# Shaping a minibinder against RsfS

How does a small helical protein cover a surface that mixes aromatic rings, acidic side chains and exposed loop backbone? This site on the ribosomal silencing factor RsfS poses that problem to an 81-residue minibinder. All structures and outcomes here are computed, and none has been measured.

Target sequence: MSKALKKEIVEDEPTPVKAASLSVDEEILDQVRMAVAAAEEKKAENIVALRLSALTEFTDYFIICTGNSTRQTQAIADEVTAQLKKNYRLRPLNTEGYTSAEWILIDFGAFVLHVFTETSRSFYDLERLWRDAEVVRF

Starting binder sequence: NNKEDAERAKEEAVKILFTKGASVEKVEEVAEAVREALAALIDEEAKSDEDDDDLRRMIGLLKVLLYFLEKLIRRKRARQQ

Structure prediction before any mutation:
């Protein structure tokens, strides 16, 4: 009895495979999840994540969301950037439109963040260009 | 005219961005067409006193498409090394 219990106890319980063996693709998706959560924390609205990896070679995801003012678009962009730097040491490759803040684009490499005011999002209708992309649910 | 050229450049940019395996030379050709169309629109906007929403929207879209085309070119060249 005790030998059977010891053998059963000594049998290695698998470490959660996700924590020990995340693929590059799984880590990228986790970064996208964190970016979405950071945007939600700053009250971003209408957050959409699009998977582009099956359709294009220039990035894997878009994240598109709305702030209700140019100050809130900047606050959203800042929080996303801060959380990704803190948790993944991930820095933007490029940032566009931060000063005017009507449409902020931040390229994190494997994904691109788009933060619009509501007026600018409707005005540019950027999502129409990528309407065939898979919407990622979290 | 400039708006027609810009619309054509936009369509080619979207097409090439959604085409896996396009040659870097073809992507560069499309990027150059977008640069030329964008420059013409910016010049037209600078000369106009009128608020032209279609012109402003096309300028914004072409700038973003150009950034992605340039990113695609960089990624394709890195893979060739």
């Amino acid at each position: 009895m005790s030998k059977a219990l010891k053998k059963e106890i000594v049998e290695d319980e698998p470490t959660p495979v996700k924590a020990a063996s995340l693929s590059v693709d799984e880590e990228i998706l986790d970064q996208v999840r964190m970016a979405v959560a950071a945007a939600e924390e700053k009250k971003a609205e209408n957050i959409v994540a699009l998977r582009l990896s099956a359709l294009t070679e220039f990035t894997d995801y878009f994240i598109i969301c709305t702030g209700n003012s140019t100050r809130q678009t900047q606050a959203i962009a800042d929080e996303v950037t801060a959380q990704l730097k803190k948790n993944y040491r991930l820095r933007p490759l490029n940032t566009e439109g931060y000063t005017s803040a009507e449409w902020i684009l931040i390229d994190f490499g494997a994904f691109v963040l788009h933060v619009f005011t509501e007026t600018s999002r409707s005005f540019y209708d950027l999502e129409r260009l990528w309407r065939d992309a898979e919407v990622v649910r979290f | 005219n400039n708006k027609e050229d810009a619309e054509r450049a936009k369509e080619e940019a979207v097409k090439i961005l959604f085409t896996k395996g396009a040659s870097v030379e073809k992507v560069e050709e499309v990027a150059e067409a977008v640069r030329e169309a964008l420059a013409a629109l910016i010049d037209e906007e600078a000369k106009s006193d009128e608020d032209d929403d279609d012109l402003r929207r096309m300028i914004g879209l072409l700038k973003v498409l150009l950034y992605f085309l340039e990113k695609l070119i960089r990624r394709k060249r890195a893979r060739q090394q």

Each trial mutates the template, meaning the best binder so far.

## Trial 1

What happens with K to L at position 20 and L to K at position 72?

Result: The modelled interface deteriorates. In the binder's loop, L20 loses lysine's hydrogen bond to the backbone of target S53, while on helix 3, K72 only grazes target E57 and F58, where leucine was packed. Either loss could be responsible.

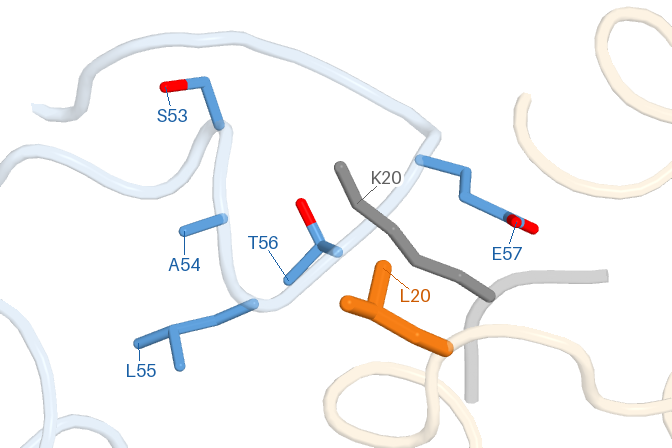
K to L at position 20 near target S53 to E57, with the old side chain gray, the new orange and target residues blue. Here and below, any dashes link polar atoms that lie close in one sampled model; the text counts only contacts that most of the models share.

## Trial 2

How do R to Y at position 56 and K to H at position 71 fare?

Result: The modelled interface deteriorates sharply. Both sit on helix 3, where Y56 still meets target F123. H71 loses lysine's salt bridge to target D107 and hydrogen bond to the G109 backbone, making the shorter, mostly neutral histidine the likelier cause.

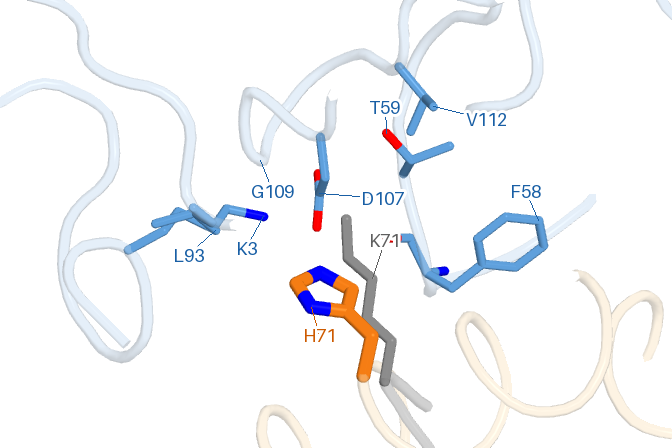
K to H at position 71, with target F58, D107 and G109.

## Trial 3

What follows from L to I at position 17 and K to R at position 20?

Result: With this pair, the modelled interface deteriorates. On helix 1, I17 keeps its backbone hydrogen bond to target T56 but loses leucine's contact with F58, perhaps because it branches earlier. R20 adds a bond to the target's T56 backbone, while binder G21 and R75 lose their hydrogen bonds.

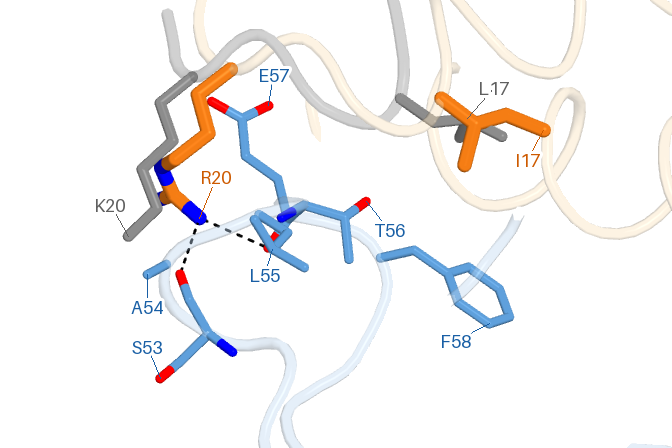
L to I at position 17 and K to R at position 20, along target S53 to F58.

## Trial 4

What does R to M at position 56 do?

Result: The modelled interface is essentially unchanged, so the template stays. Arginine rests against target F123, whereas methionine only brushes Y124, suggesting that the original contact contributes little.

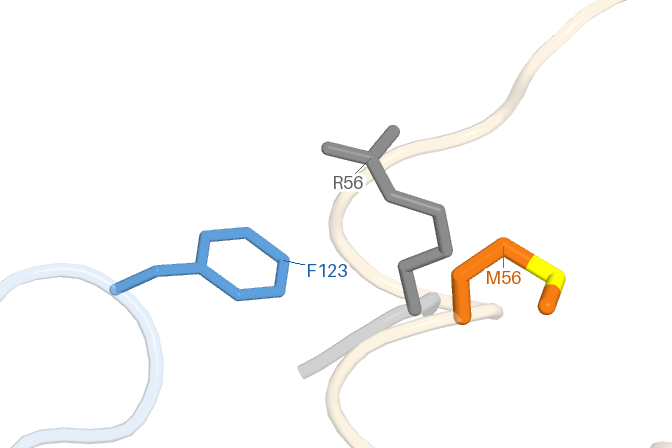
R to M at position 56, beside target F123.

## Trial 5

And R to K at position 56?

Result: Again the modelled interface holds steady. Lysine also leaves target F123 and skims Y124. It keeps the charge that methionine lacks, so charge seems unimportant here.

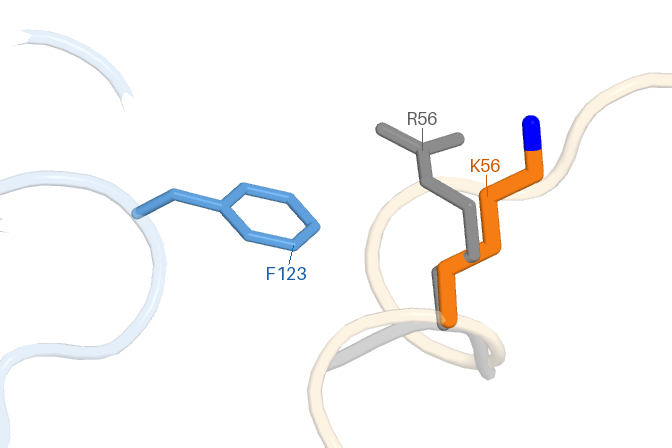
R to K at position 56, beside target F123.

## Trial 6

What comes of R to H at position 75?

Result: Little changes in the modelled interface. Late in helix 3, arginine lies against target F58 and hydrogen-bonds to its backbone. Histidine hardly reaches the target, so those contacts appear dispensable.

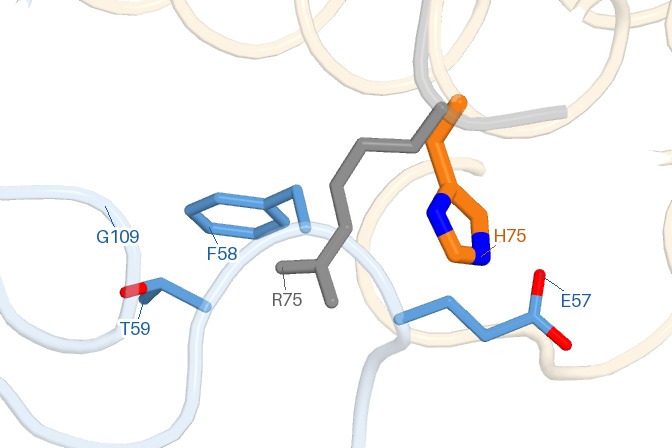
R to H at position 75, near target E57 and F58.

## Trial 7

How do F to W at position 68 and R to M at position 75 perform?

Result: The modelled interface deteriorates. From helix 3, binder F68 touches target F58, F62, L105, V112 and W130; tryptophan retains only F58 and F62. The larger ring may fit poorly, although M75 also gives up a hydrogen bond to the target's F58 backbone.

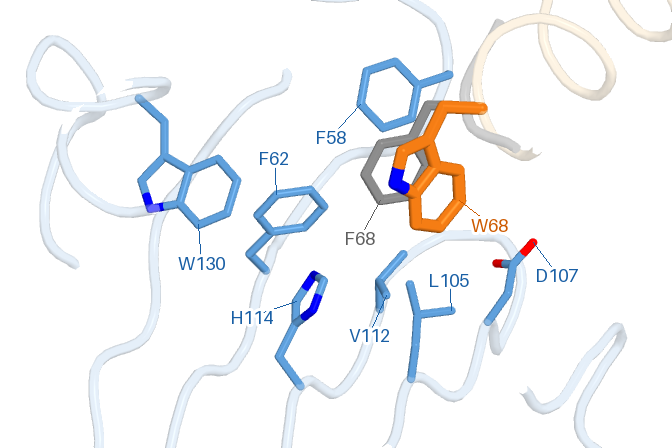
F to W at position 68, among target F58, F62, L105, V112 and W130.

## Trial 8

What is the effect of V to F at position 14?

Result: The modelled interface stays level. On helix 1, phenylalanine keeps valine's contact with target L129 and adds L126. Contacts elsewhere come and go, possibly cancelling any benefit.

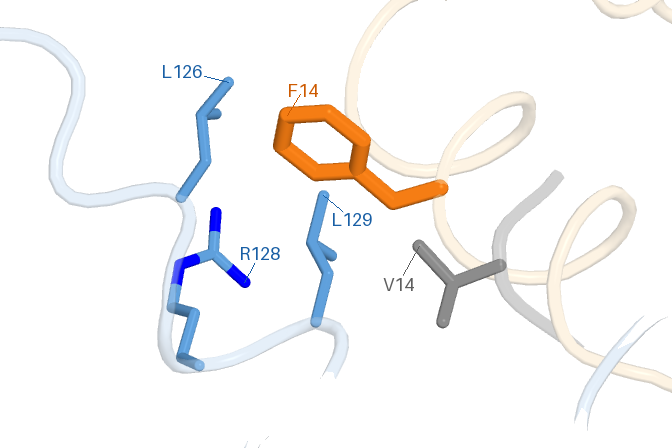
V to F at position 14, near target L126 and L129.

## Trial 9

What about K to R at position 20 with R to K at position 75?

Result: These mutations leave the modelled interface much as it was. R20 adds a hydrogen bond to the target's T56 backbone, and K75 bonds to the backbone of target E57 instead of F58. Tolerance of R20 here points to I17 as the likelier problem in trial 3.

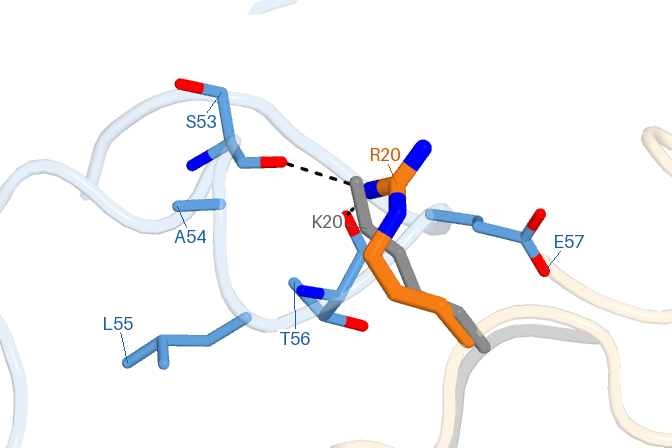
K to R at position 20, along target S53 to E57.

## Trial 10

What happens with V to P at position 64?

Result: The modelled interface improves, and this design becomes the template. Valine touches both W103 and L105 on a target strand, proline only W103. The contacts do not explain the gain; proline's rigid ring may alter how helix 3 sits.

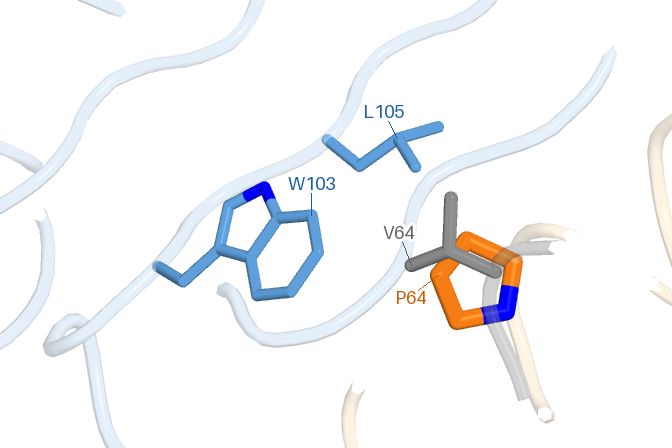
V to P at position 64, facing target W103 and L105.

## Trial 11

How does R to K at position 57 fare?

Result: No clear change appears in the modelled interface, and the mutation is set aside. On helix 3, lysine keeps arginine's contacts with target F123 and Y124 and adds a hydrogen bond to the F123 backbone, which may merely replace one to water.

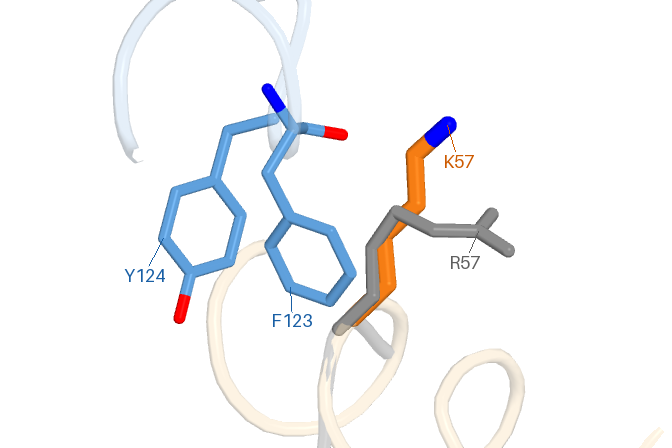
R to K at position 57, beside target F123 and Y124.

## Trial 12

What follows from L to Y at position 17 and Y to D at position 67?

Result: The modelled interface deteriorates, and the binder docks differently. Y17 leaves target T56 and F58 for E96 and L105. On helix 3, D67 loses tyrosine's contacts with target N94 and D107, including a hydrogen bond. Bulk at position 17 or repulsion between the aspartates could contribute.

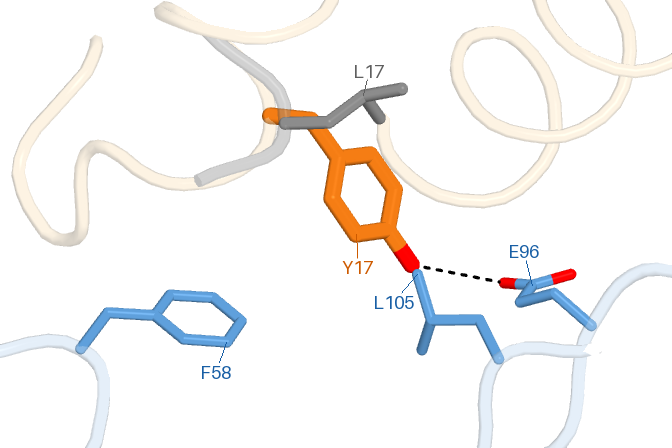
L to Y at position 17 with target F58, E96 and L105, the old binder overlaid on the new pose.

## Trial 13

What does L to F at position 72 do?

Result: The modelled interface is about the same. Both side chains lie against target E57 and F58, so an aromatic ring apparently offers nothing beyond leucine.

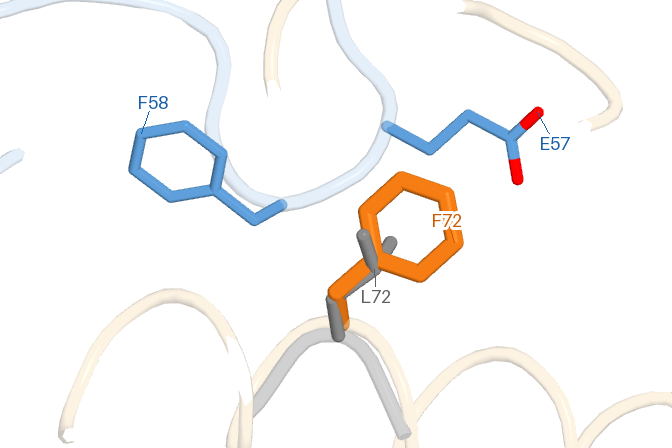
L to F at position 72, beside target E57 and F58.

## Trial 14

What comes of F to Q at position 18 with R to K at position 57?

Result: The modelled interface improves, and both mutations enter the template. On helix 1, Q18 keeps phenylalanine's contacts with target L55 and W130, and its amide adds a hydrogen bond to the L129 backbone. K57 behaves as in trial 11, where it was neutral alone, so glutamine probably supplies the gain.

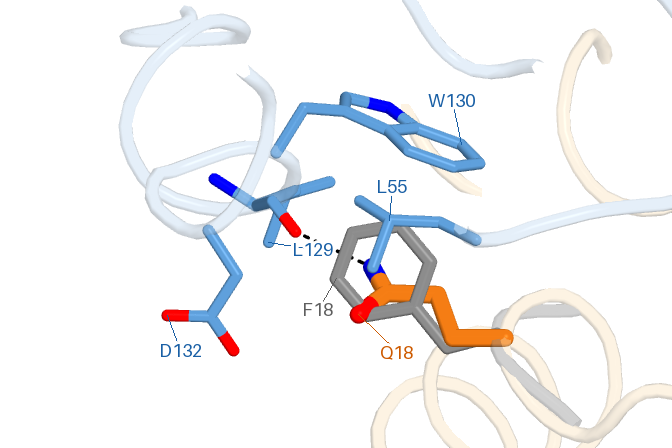
F to Q at position 18, among target L55, L129 and W130.

## Trial 15

How do P to A at position 64 and F to D at position 68 perform?

Result: The modelled interface holds about level, and the template stays. A64 still meets target W103, while D68 keeps target F58 but loses F62 and V112. New contacts, including a hydrogen bond from binder K71 to target T59, may offset the missing ring.

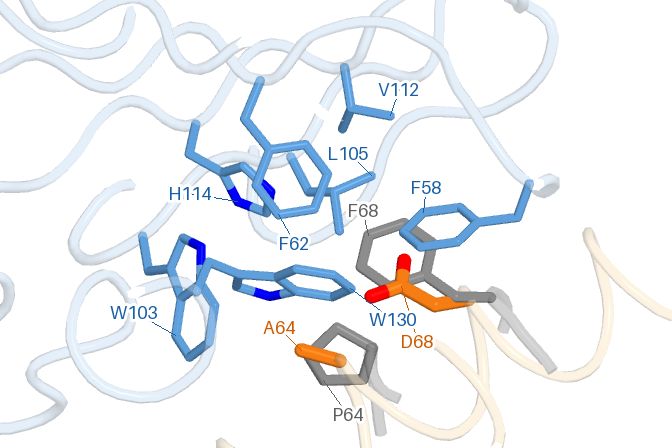
P to A at position 64 and F to D at position 68, with target F58, F62, W103 and V112.

## Trial 16

What is the effect of L to A at position 61?

Result: Here the modelled interface deteriorates. In the template, this helix 3 leucine spans target W103 and Y124, but alanine reaches only Y124. The smaller side chain probably leaves a gap against these rings.

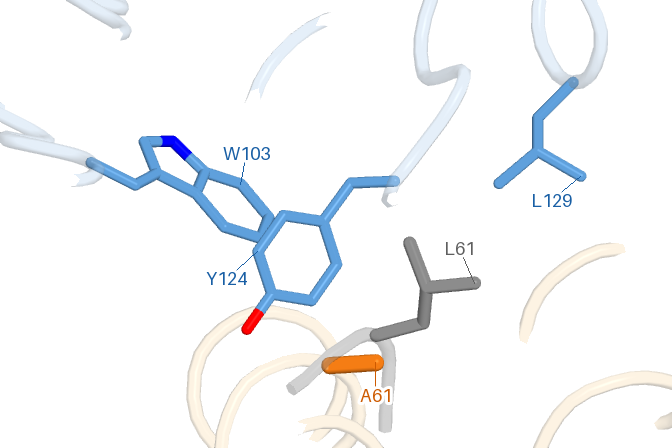
L to A at position 61, near target W103, Y124 and L129.

## Trial 17

What about R to F at position 56 and K to A at position 71?

Result: The modelled interface deteriorates with these mutations. F56 stays against target F123, but A71 loses the salt bridge to target D107 and the bonds to the F58 and G109 backbone. Since position 56 tolerates other substitutions, losing lysine is the probable cause.

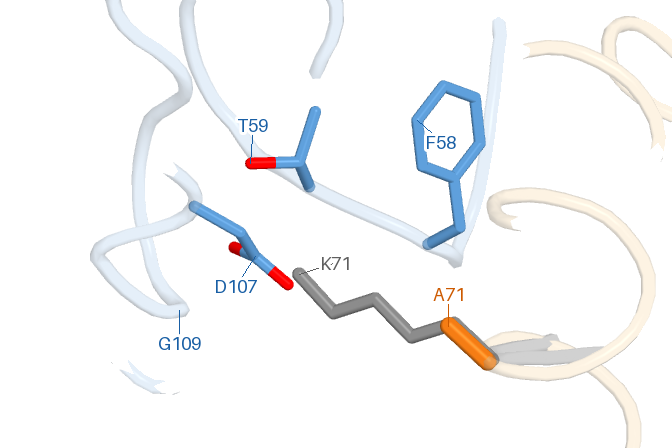
K to A at position 71, with target F58, D107 and G109.

## Trial 18

What happens with R to N at position 75 and R to K at position 79?

Result: Overall, the modelled interface is no better or worse. N75 loses the hydrogen bond to target F58, and K79 the salt bridge to target E57. Such contacts near the end of helix 3 may be too exposed to matter much.

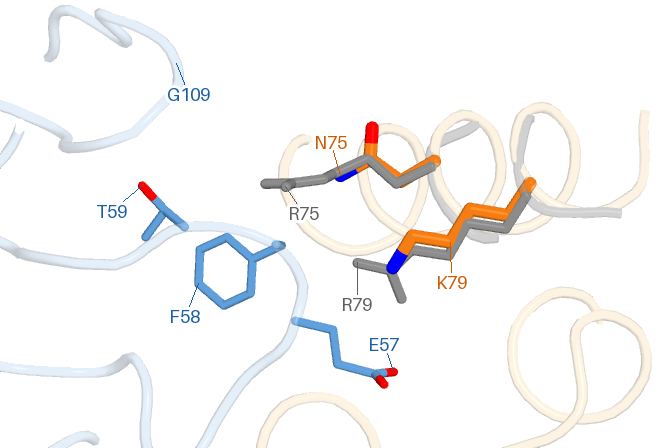
R to N at position 75 and R to K at position 79, near target E57 and F58.

## What this target wants

The best design comes from trial 14 and carries F to Q at position 18, R to K at position 57 and V to P at position 64.

Final binder sequence: NNKEDAERAKEEAVKILQTKGASVEKVEEVAEAVREALAALIDEEAKSDEDDDDLRKMIGLLKPLLYFLEKLIRRKRARQQ

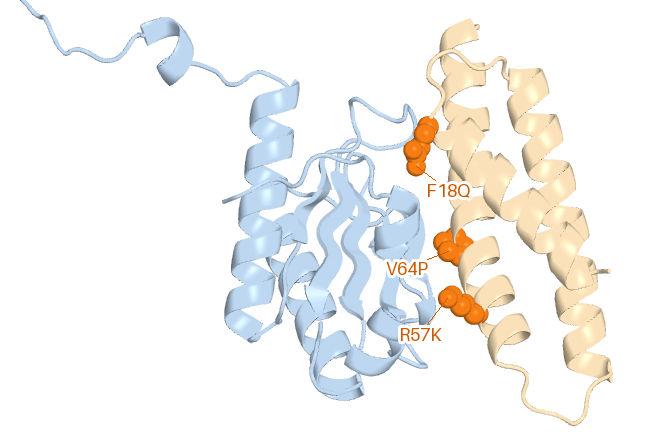
The final complex, with the target pale blue, the binder pale orange and the mutated side chains as orange spheres.

The predictions favor a binder that covers the target's aromatic rings while bonding to nearby backbone. Leucines at positions 17 and 61 provide cover, the first against target F58 and W130, the second against W103 and Y124. Lysine at 71 pairs with target D107 and neighboring backbone, and glutamine at 18 combines packing with a hydrogen bond. Proline at 64 is favored over valine for unclear reasons.

Paired mutations suggest, less firmly, keeping a long basic side chain at binder position 20 and tyrosine at 67. Positions 14, 56, 57, 75 and 79 appear more permissive. The predictions argue against shortening binder L61 or replacing K71 and, more tentatively, against isoleucine or tyrosine at 17, tryptophan at 68 and lysine at 72.